Editing a nanobody against a bacterial DUF2750 protein

A tryptophan on a helix was the most distinctive residue of this site, a large aromatic group on a surface otherwise rich in acidic loops. It belonged to a bacterial DUF2750 domain-containing protein, and the binder was a nanobody. All structures and binding effects described here were computed, and none was measured.

Target sequence: MSDPLDNIAQFTPEQRLSYLVKECILNKQVWILTDQDGCVMLNTEDEDCTPVWPNEDFAKAWATGDWSECEPKAIDLKTWHSRWTQGLEDDDVAIAVFPSENEEGLVISAQEFDFELKTKARK

Starting nanobody: EVQLVESGGGLVQAGGSLRLSCAASGFTFSRFRMDWYRQAPGKQRVVVASIFGDGFIKYSNSVKGRFTISRDNAKNTVYLQMNSLKPEDTAVYYCAAVRFNLFEPSRIYYWGQGTQVTVSS

Structure prediction before any mutation:
Amino acid sequence: MSDPLDNIAQFTPEQRLSYLVKECILNKQVWILTDQDGCVMLNTEDEDCTPVWPNEDFAKAWATGDWSECEPKAIDLKTWHSRWTQGLEDDDVAIAVFPSENEEGLVISAQEFDFELKTKARK
Amino acid sequence: EVQLVESGGGLVQAGGSLRLSCAASGFTFSRFRMDWYRQAPGKQRVVVASIFGDGFIKYSNSVKGRFTISRDNAKNTVYLQMNSLKPEDTAVYYCAAVRFNLFEPSRIYYWGQGTQVTVSS
């Protein structure tokens, strides 16, 4: 029997969001994909967005084809809350939630993602 | 260094066609969203078409059905096929390359120098 992580492929988009938020809080970081020119930018549901992942391995697994030379990068949660949320909101760039090769995932605002992170955190 | 060089502008009669090209260098072309903008005399620069690295395309309402944006990642070139041209399409047309900046989370635009399109009635 595979471990619980092998069931990720069966997750609904909403379950991918829940998993992403849980892992980002646990590990105190958000994973993005970058190259020398900046962050990956996609268009999903007629919105510009940047994809995020719960860990390095998921981000790296997505980095195929044209993205194969991109590298995962961790942004700590403090920096995400203080700089990334505002920067993404100011430029009207949404979050693509935990995409996989054939699944684009939910698209939510940076403020909505920030709210999920803050309300689900325990102190 | 980043370079974007537009070509293909000129004078054309209303109802005619032109094809603009933008040759790019100095960055990983396939990973950038490429836009065409235009600036009519006395007006602000506005976007008319965008094409993402994955091929997703957006048009402004004023050019939908008349203009076609495309890209050739092997040649680092983006194109704008302009059909059924109107005098209102008269403008300097600019190519732009767009990414989200890693160090200061914000969009970064690189611009070409522009090519003039003039549509006579």

Numbering runs sequentially along each chain, with no antibody scheme. In the starting model, the binder's CDR3 placed F100, L102 and P105 against that tryptophan, target W84. Binder R31, R33, R99 and R107 formed salt bridges to the acidic loops, while F52 and F56 in CDR2 lay against target N43. Each candidate was made from the best design so far, which I call the baseline.

When F100R was introduced into CDR3, binding was predicted to weaken sharply. The phenylalanine had rested against target C39, W84, L88 and V93, with a backbone hydrogen bond to C39. The arginine candidate could not be placed reliably, but a likely explanation was the cost of putting a charge among those nonpolar side chains.

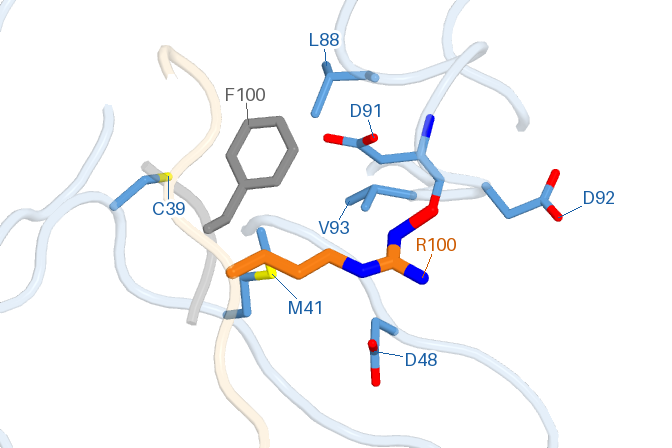
Binder edit F100R near target C39, L88 and V93, with the old side chain gray, the new one orange and target residues blue. Only one of the repeated predictions is pictured each time, with dashes for its possible hydrogen bonds; the discussion ignores those that don't recur across predictions.

The F52Q candidate was predicted to associate about as readily as the baseline, and was not kept. The ring had touched target L42, N43 and D48, whereas glutamine reached only N43. Binder F56 picked up target T44 and E45, and binder P105 met target G87, which may have offset the loss.

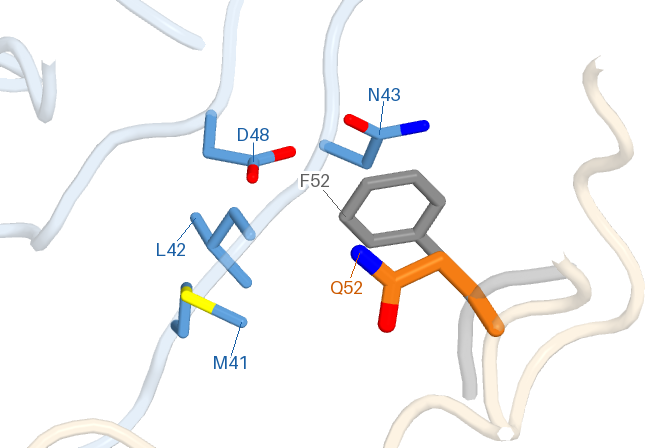
Binder edit F52Q with target M41, L42, N43 and D48.

For R33I with R99V, the predicted effect on binding was unfavorable. Binder R33 in CDR1 had paired with target D48, while R99 in CDR3 had paired with target D35 and hydrogen-bonded to the backbone of G38 and C39. Hydrocarbon side chains can do neither job. No dependable pose emerged, and the cost could not be divided between the edits.

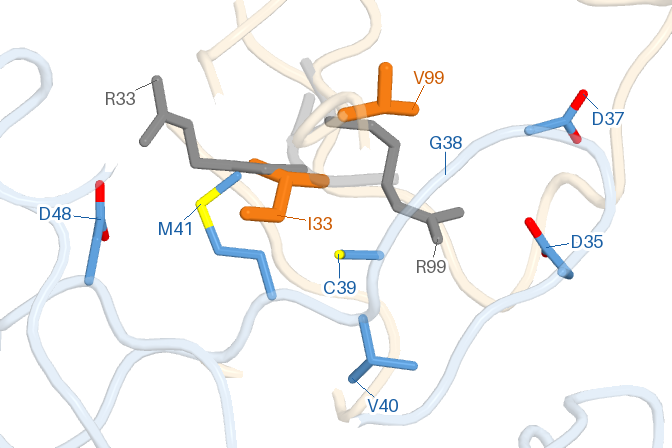
Binder edits R33I and R99V with target D35, G38, C39 and D48.

With L102V in CDR3, binding was predicted to improve greatly, and this became the baseline. Leucine had contacted target T34, C39, K73 and W84. Valine kept C39 and W84 and lay against G38. The shorter, branched side chain perhaps fitted more comfortably beside that target loop, though the contacts alone did not explain so large a gain.

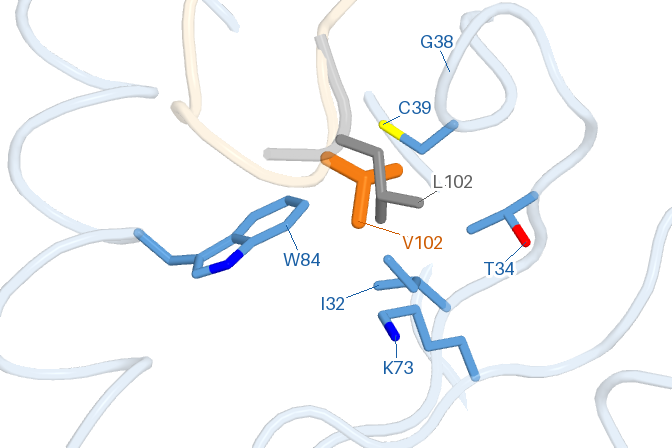
Binder edit L102V with target T34, G38, C39, K73 and W84.

The candidate carrying F52R and S106H was expected to associate far less readily than the baseline. Binder F52 had leaned on target N43 and D48, and S106 in CDR3 had only grazed target D91. Arginine might seem suited to a spot near D48, but with an uncertain pose and simultaneous edits, the cause stayed unresolved.

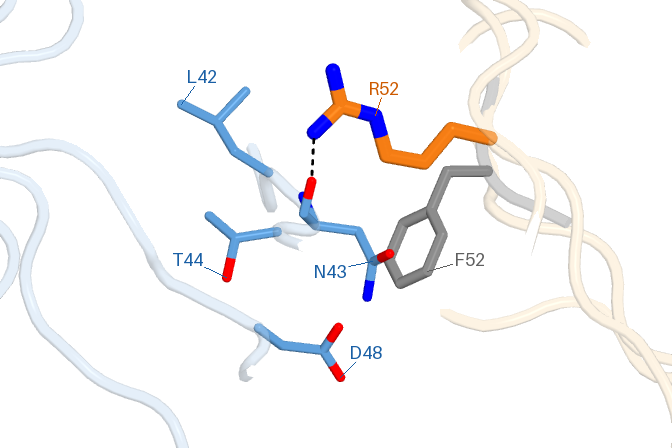
Binder edit F52R with target L42, N43, T44 and D48.

The computed effect of F32K, in CDR1, was unfavorable. Lysine kept the ring's contact with target D37 and added salt bridges to D35 and D37. However, binder R99 lost its own bridge to target D35 and its hydrogen bonds to the G38 and C39 backbone, bonding to the D37 backbone instead. The new charge may have competed with an arginine that was already well placed.

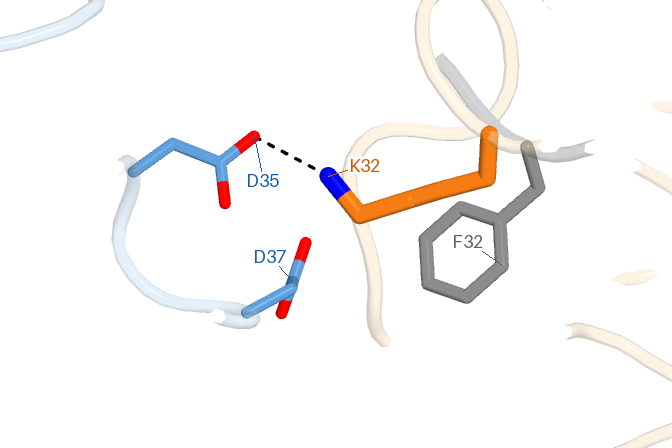
Binder edit F32K with target D35 and D37.

When F56S and K58R went into CDR2 together, predicted binding improved, and both joined the baseline. Serine gave up the ring's contact with target D46 but hydrogen-bonded to N43. Arginine stayed against target D46, as lysine had, and added a hydrogen bond to N43 and a salt bridge to D48. Polar partners seemed to suit this polar stretch, although neither edit could be credited alone.

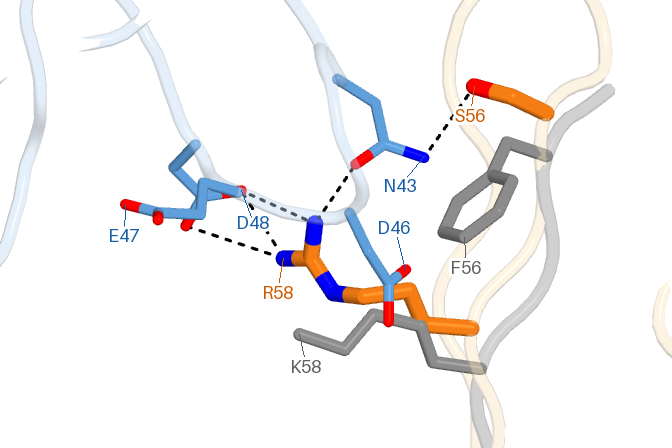
Binder edits F56S and K58R with target N43, D46, E47 and D48.

F100R, tried on this new baseline, gave a candidate predicted to associate far less readily. The phenylalanine had still occupied the patch formed by target C39, W84, L88 and V93, and arginine again left no trustworthy pose. The revised CDR2 apparently could not compensate.

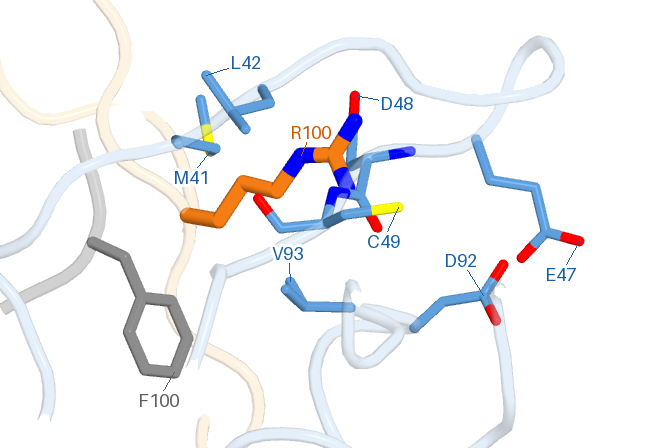
The F100R variant laid onto the earlier design's pose, with target M41, D48, D92 and V93.

The predicted effect of F52Y was essentially neutral, so the baseline stood. Tyrosine preserved the contacts with target L42 and N43 and added a hydrogen bond to D48. Meanwhile, binder T28 lost its hydrogen bond to target Q36, and binder R31 its salt bridge to target E69, possibly cancelling the gain.

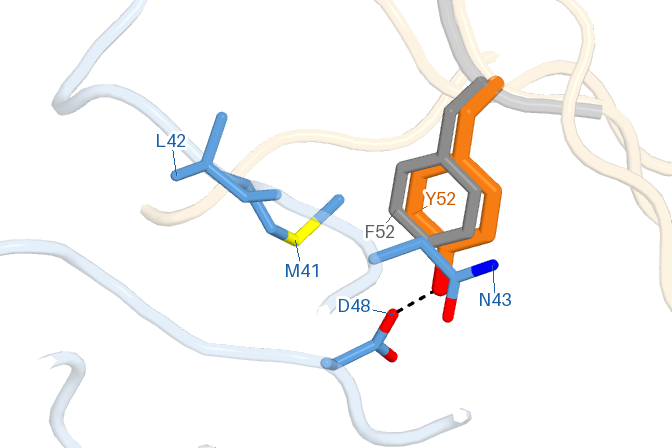
Binder edit F52Y with target M41, L42, N43 and D48.

With S30R in CDR1, binding was predicted to stay about the same, and the edit was dropped. Serine had touched target D66, and arginine added salt bridges to D66 and E69. Such pairs often gain little on a protein surface, where they must repay the loss of bound water and side-chain freedom, and that may have applied here.

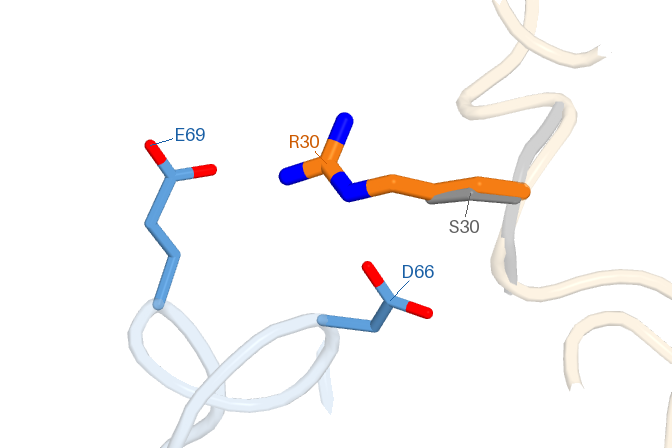
Binder edit S30R with target D66 and E69.

The candidate combining F100R and V102L was predicted to associate far less readily than the baseline, and its placement was unreliable. It put a charge into the nonpolar patch and removed the valine that had nestled against target I32, T34, G38, C39 and W84. Earlier single edits had disfavored both arginine at 100 and leucine at 102, so both probably contributed.

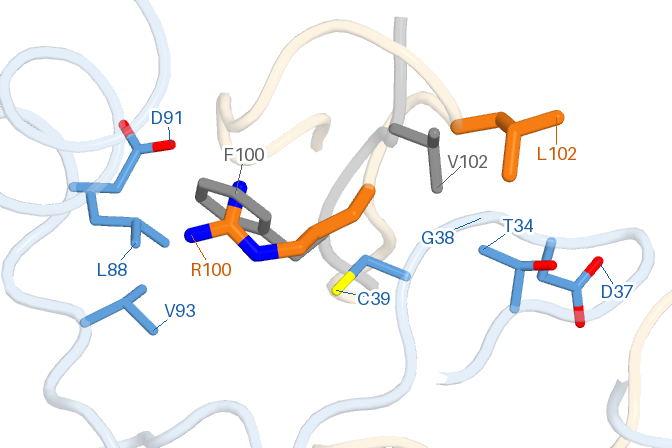
Binder edits F100R and V102L with target T34, G38, C39, L88 and V93.

For E104T in CDR3, the computed effect was favorable, and it was carried forward. Glutamate had formed a salt bridge with target R83, whereas threonine hydrogen-bonded to that residue through its own backbone. One plausible reading was that shedding a negative charge near such an acidic site was worth more than the bridge.

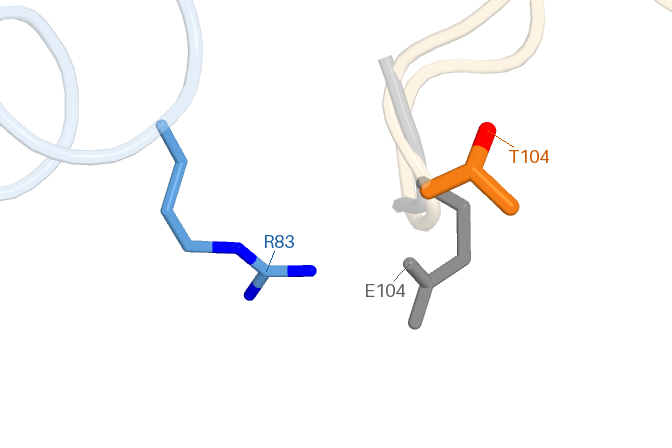
Binder edit E104T with target R83.

When P105G was introduced, predicted binding hardly changed, and proline stayed. Its ring had pressed against target R83 and W84, while glycine only brushed W84, L88 and V93. Binder F100 also traded target W84 and G87 for D48. CDR3 seemed able to tolerate some rearrangement along this helix.

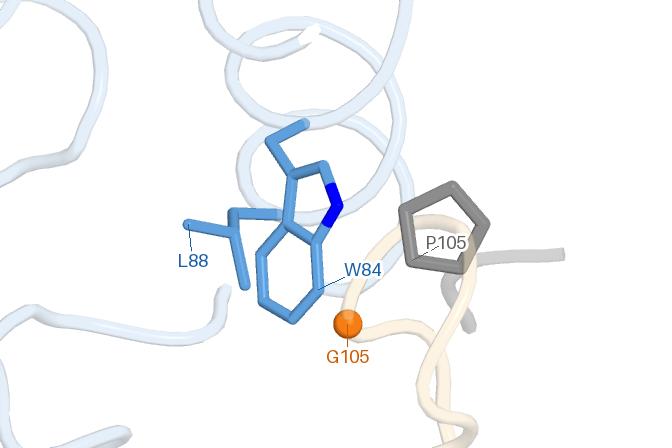
Binder edit P105G with target W84 and L88, the old binder laid onto the new pose.

The N101R candidate was expected to associate less readily than the baseline. This CDR3 asparagine had scarcely reached target G38, and arginine merely skimmed G38 and W84. Binder T104 lost its backbone hydrogen bond to target R83, but binder V102 gained packing, so the contacts offered no clear explanation.

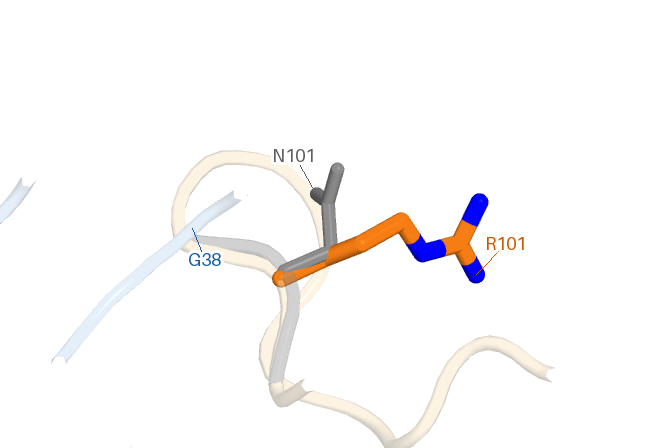
Binder edit N101R with target G38.

The predicted effect of F100M was favorable, and it entered the baseline. Methionine retained the backbone hydrogen bond to target C39 and the packing against C39 and V93, while exchanging W84, G87 and L88 for M41. Binder P105 took up contact with target L88. A flexible nonpolar chain may have followed this surface better than a rigid ring, without the charge that arginine brought.

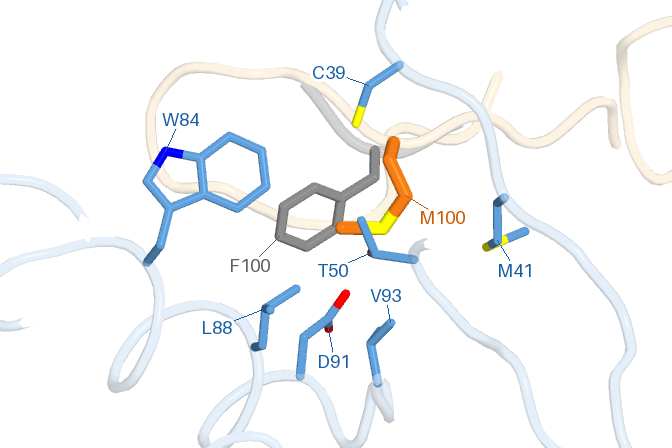
Binder edit F100M with target C39, M41, W84, L88 and V93.

With T28H and R58H introduced together, binding was predicted to weaken greatly, and no convincing pose was found. Binder T28 had hydrogen-bonded to target Q36, and binder R58 had engaged target N43, D46 and D48. Histidine, shorter than arginine and mostly neutral, would probably struggle to keep the D48 salt bridge, though the CDR1 edit could also have been responsible.

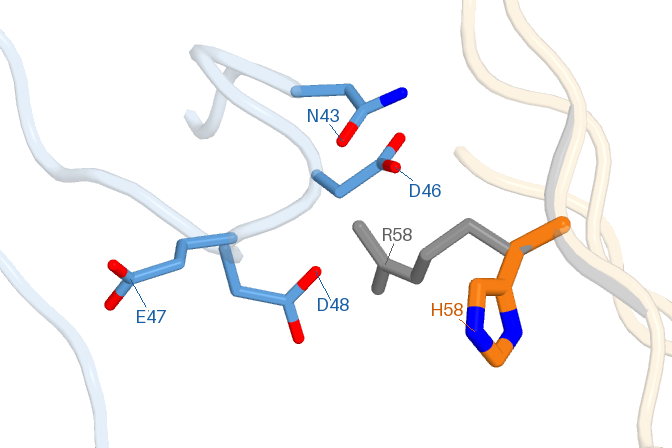
Binder edit R58H with target N43, D46 and D48, the variant laid onto the earlier design's pose.

The best design overall carried F56S, K58R, F100M, V102 in place of leucine, and E104T. It was predicted to bind far better than the starting nanobody, with a confidently modelled interface.

Final nanobody: EVQLVESGGGLVQAGGSLRLSCAASGFTFSRFRMDWYRQAPGKQRVVVASIFGDGSIRYSNSVKGRFTISRDNAKNTVYLQMNSLKPEDTAVYYCAAVRMNVFTPSRIYYWGQGTQVTVSS

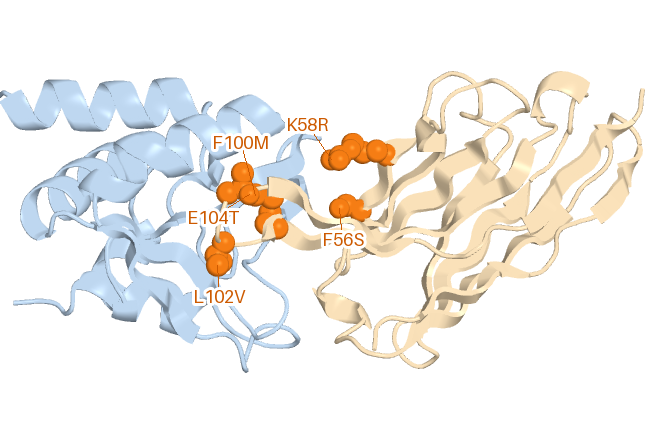
The whole final complex, with the target pale blue, the binder pale orange and side chains that differ from the start as orange spheres.

For this target, the predictions favored a nonpolar CDR3 center against target C39, with methionine at binder position 100 also reaching M41 and V93, and a compact valine at 102. Around it, the favored design used binder R31 and R99 to pair with target D35, and R33, R58 and R107 to pair with target D48. Serine at 56 with arginine at 58 suited target N43, and threonine was preferred to glutamate at 104. Position 52 tolerated glutamine or tyrosine, 30 arginine, and 105 glycine.

The predictions argued against arginine at 100, leucine at 102, and the paired edits R33I with R99V, F52R with S106H, and T28H with R58H. They also gave no reward for simply adding positive charge to face an acidic target, since lysine at 32 and arginine at 101 both weakened predicted binding.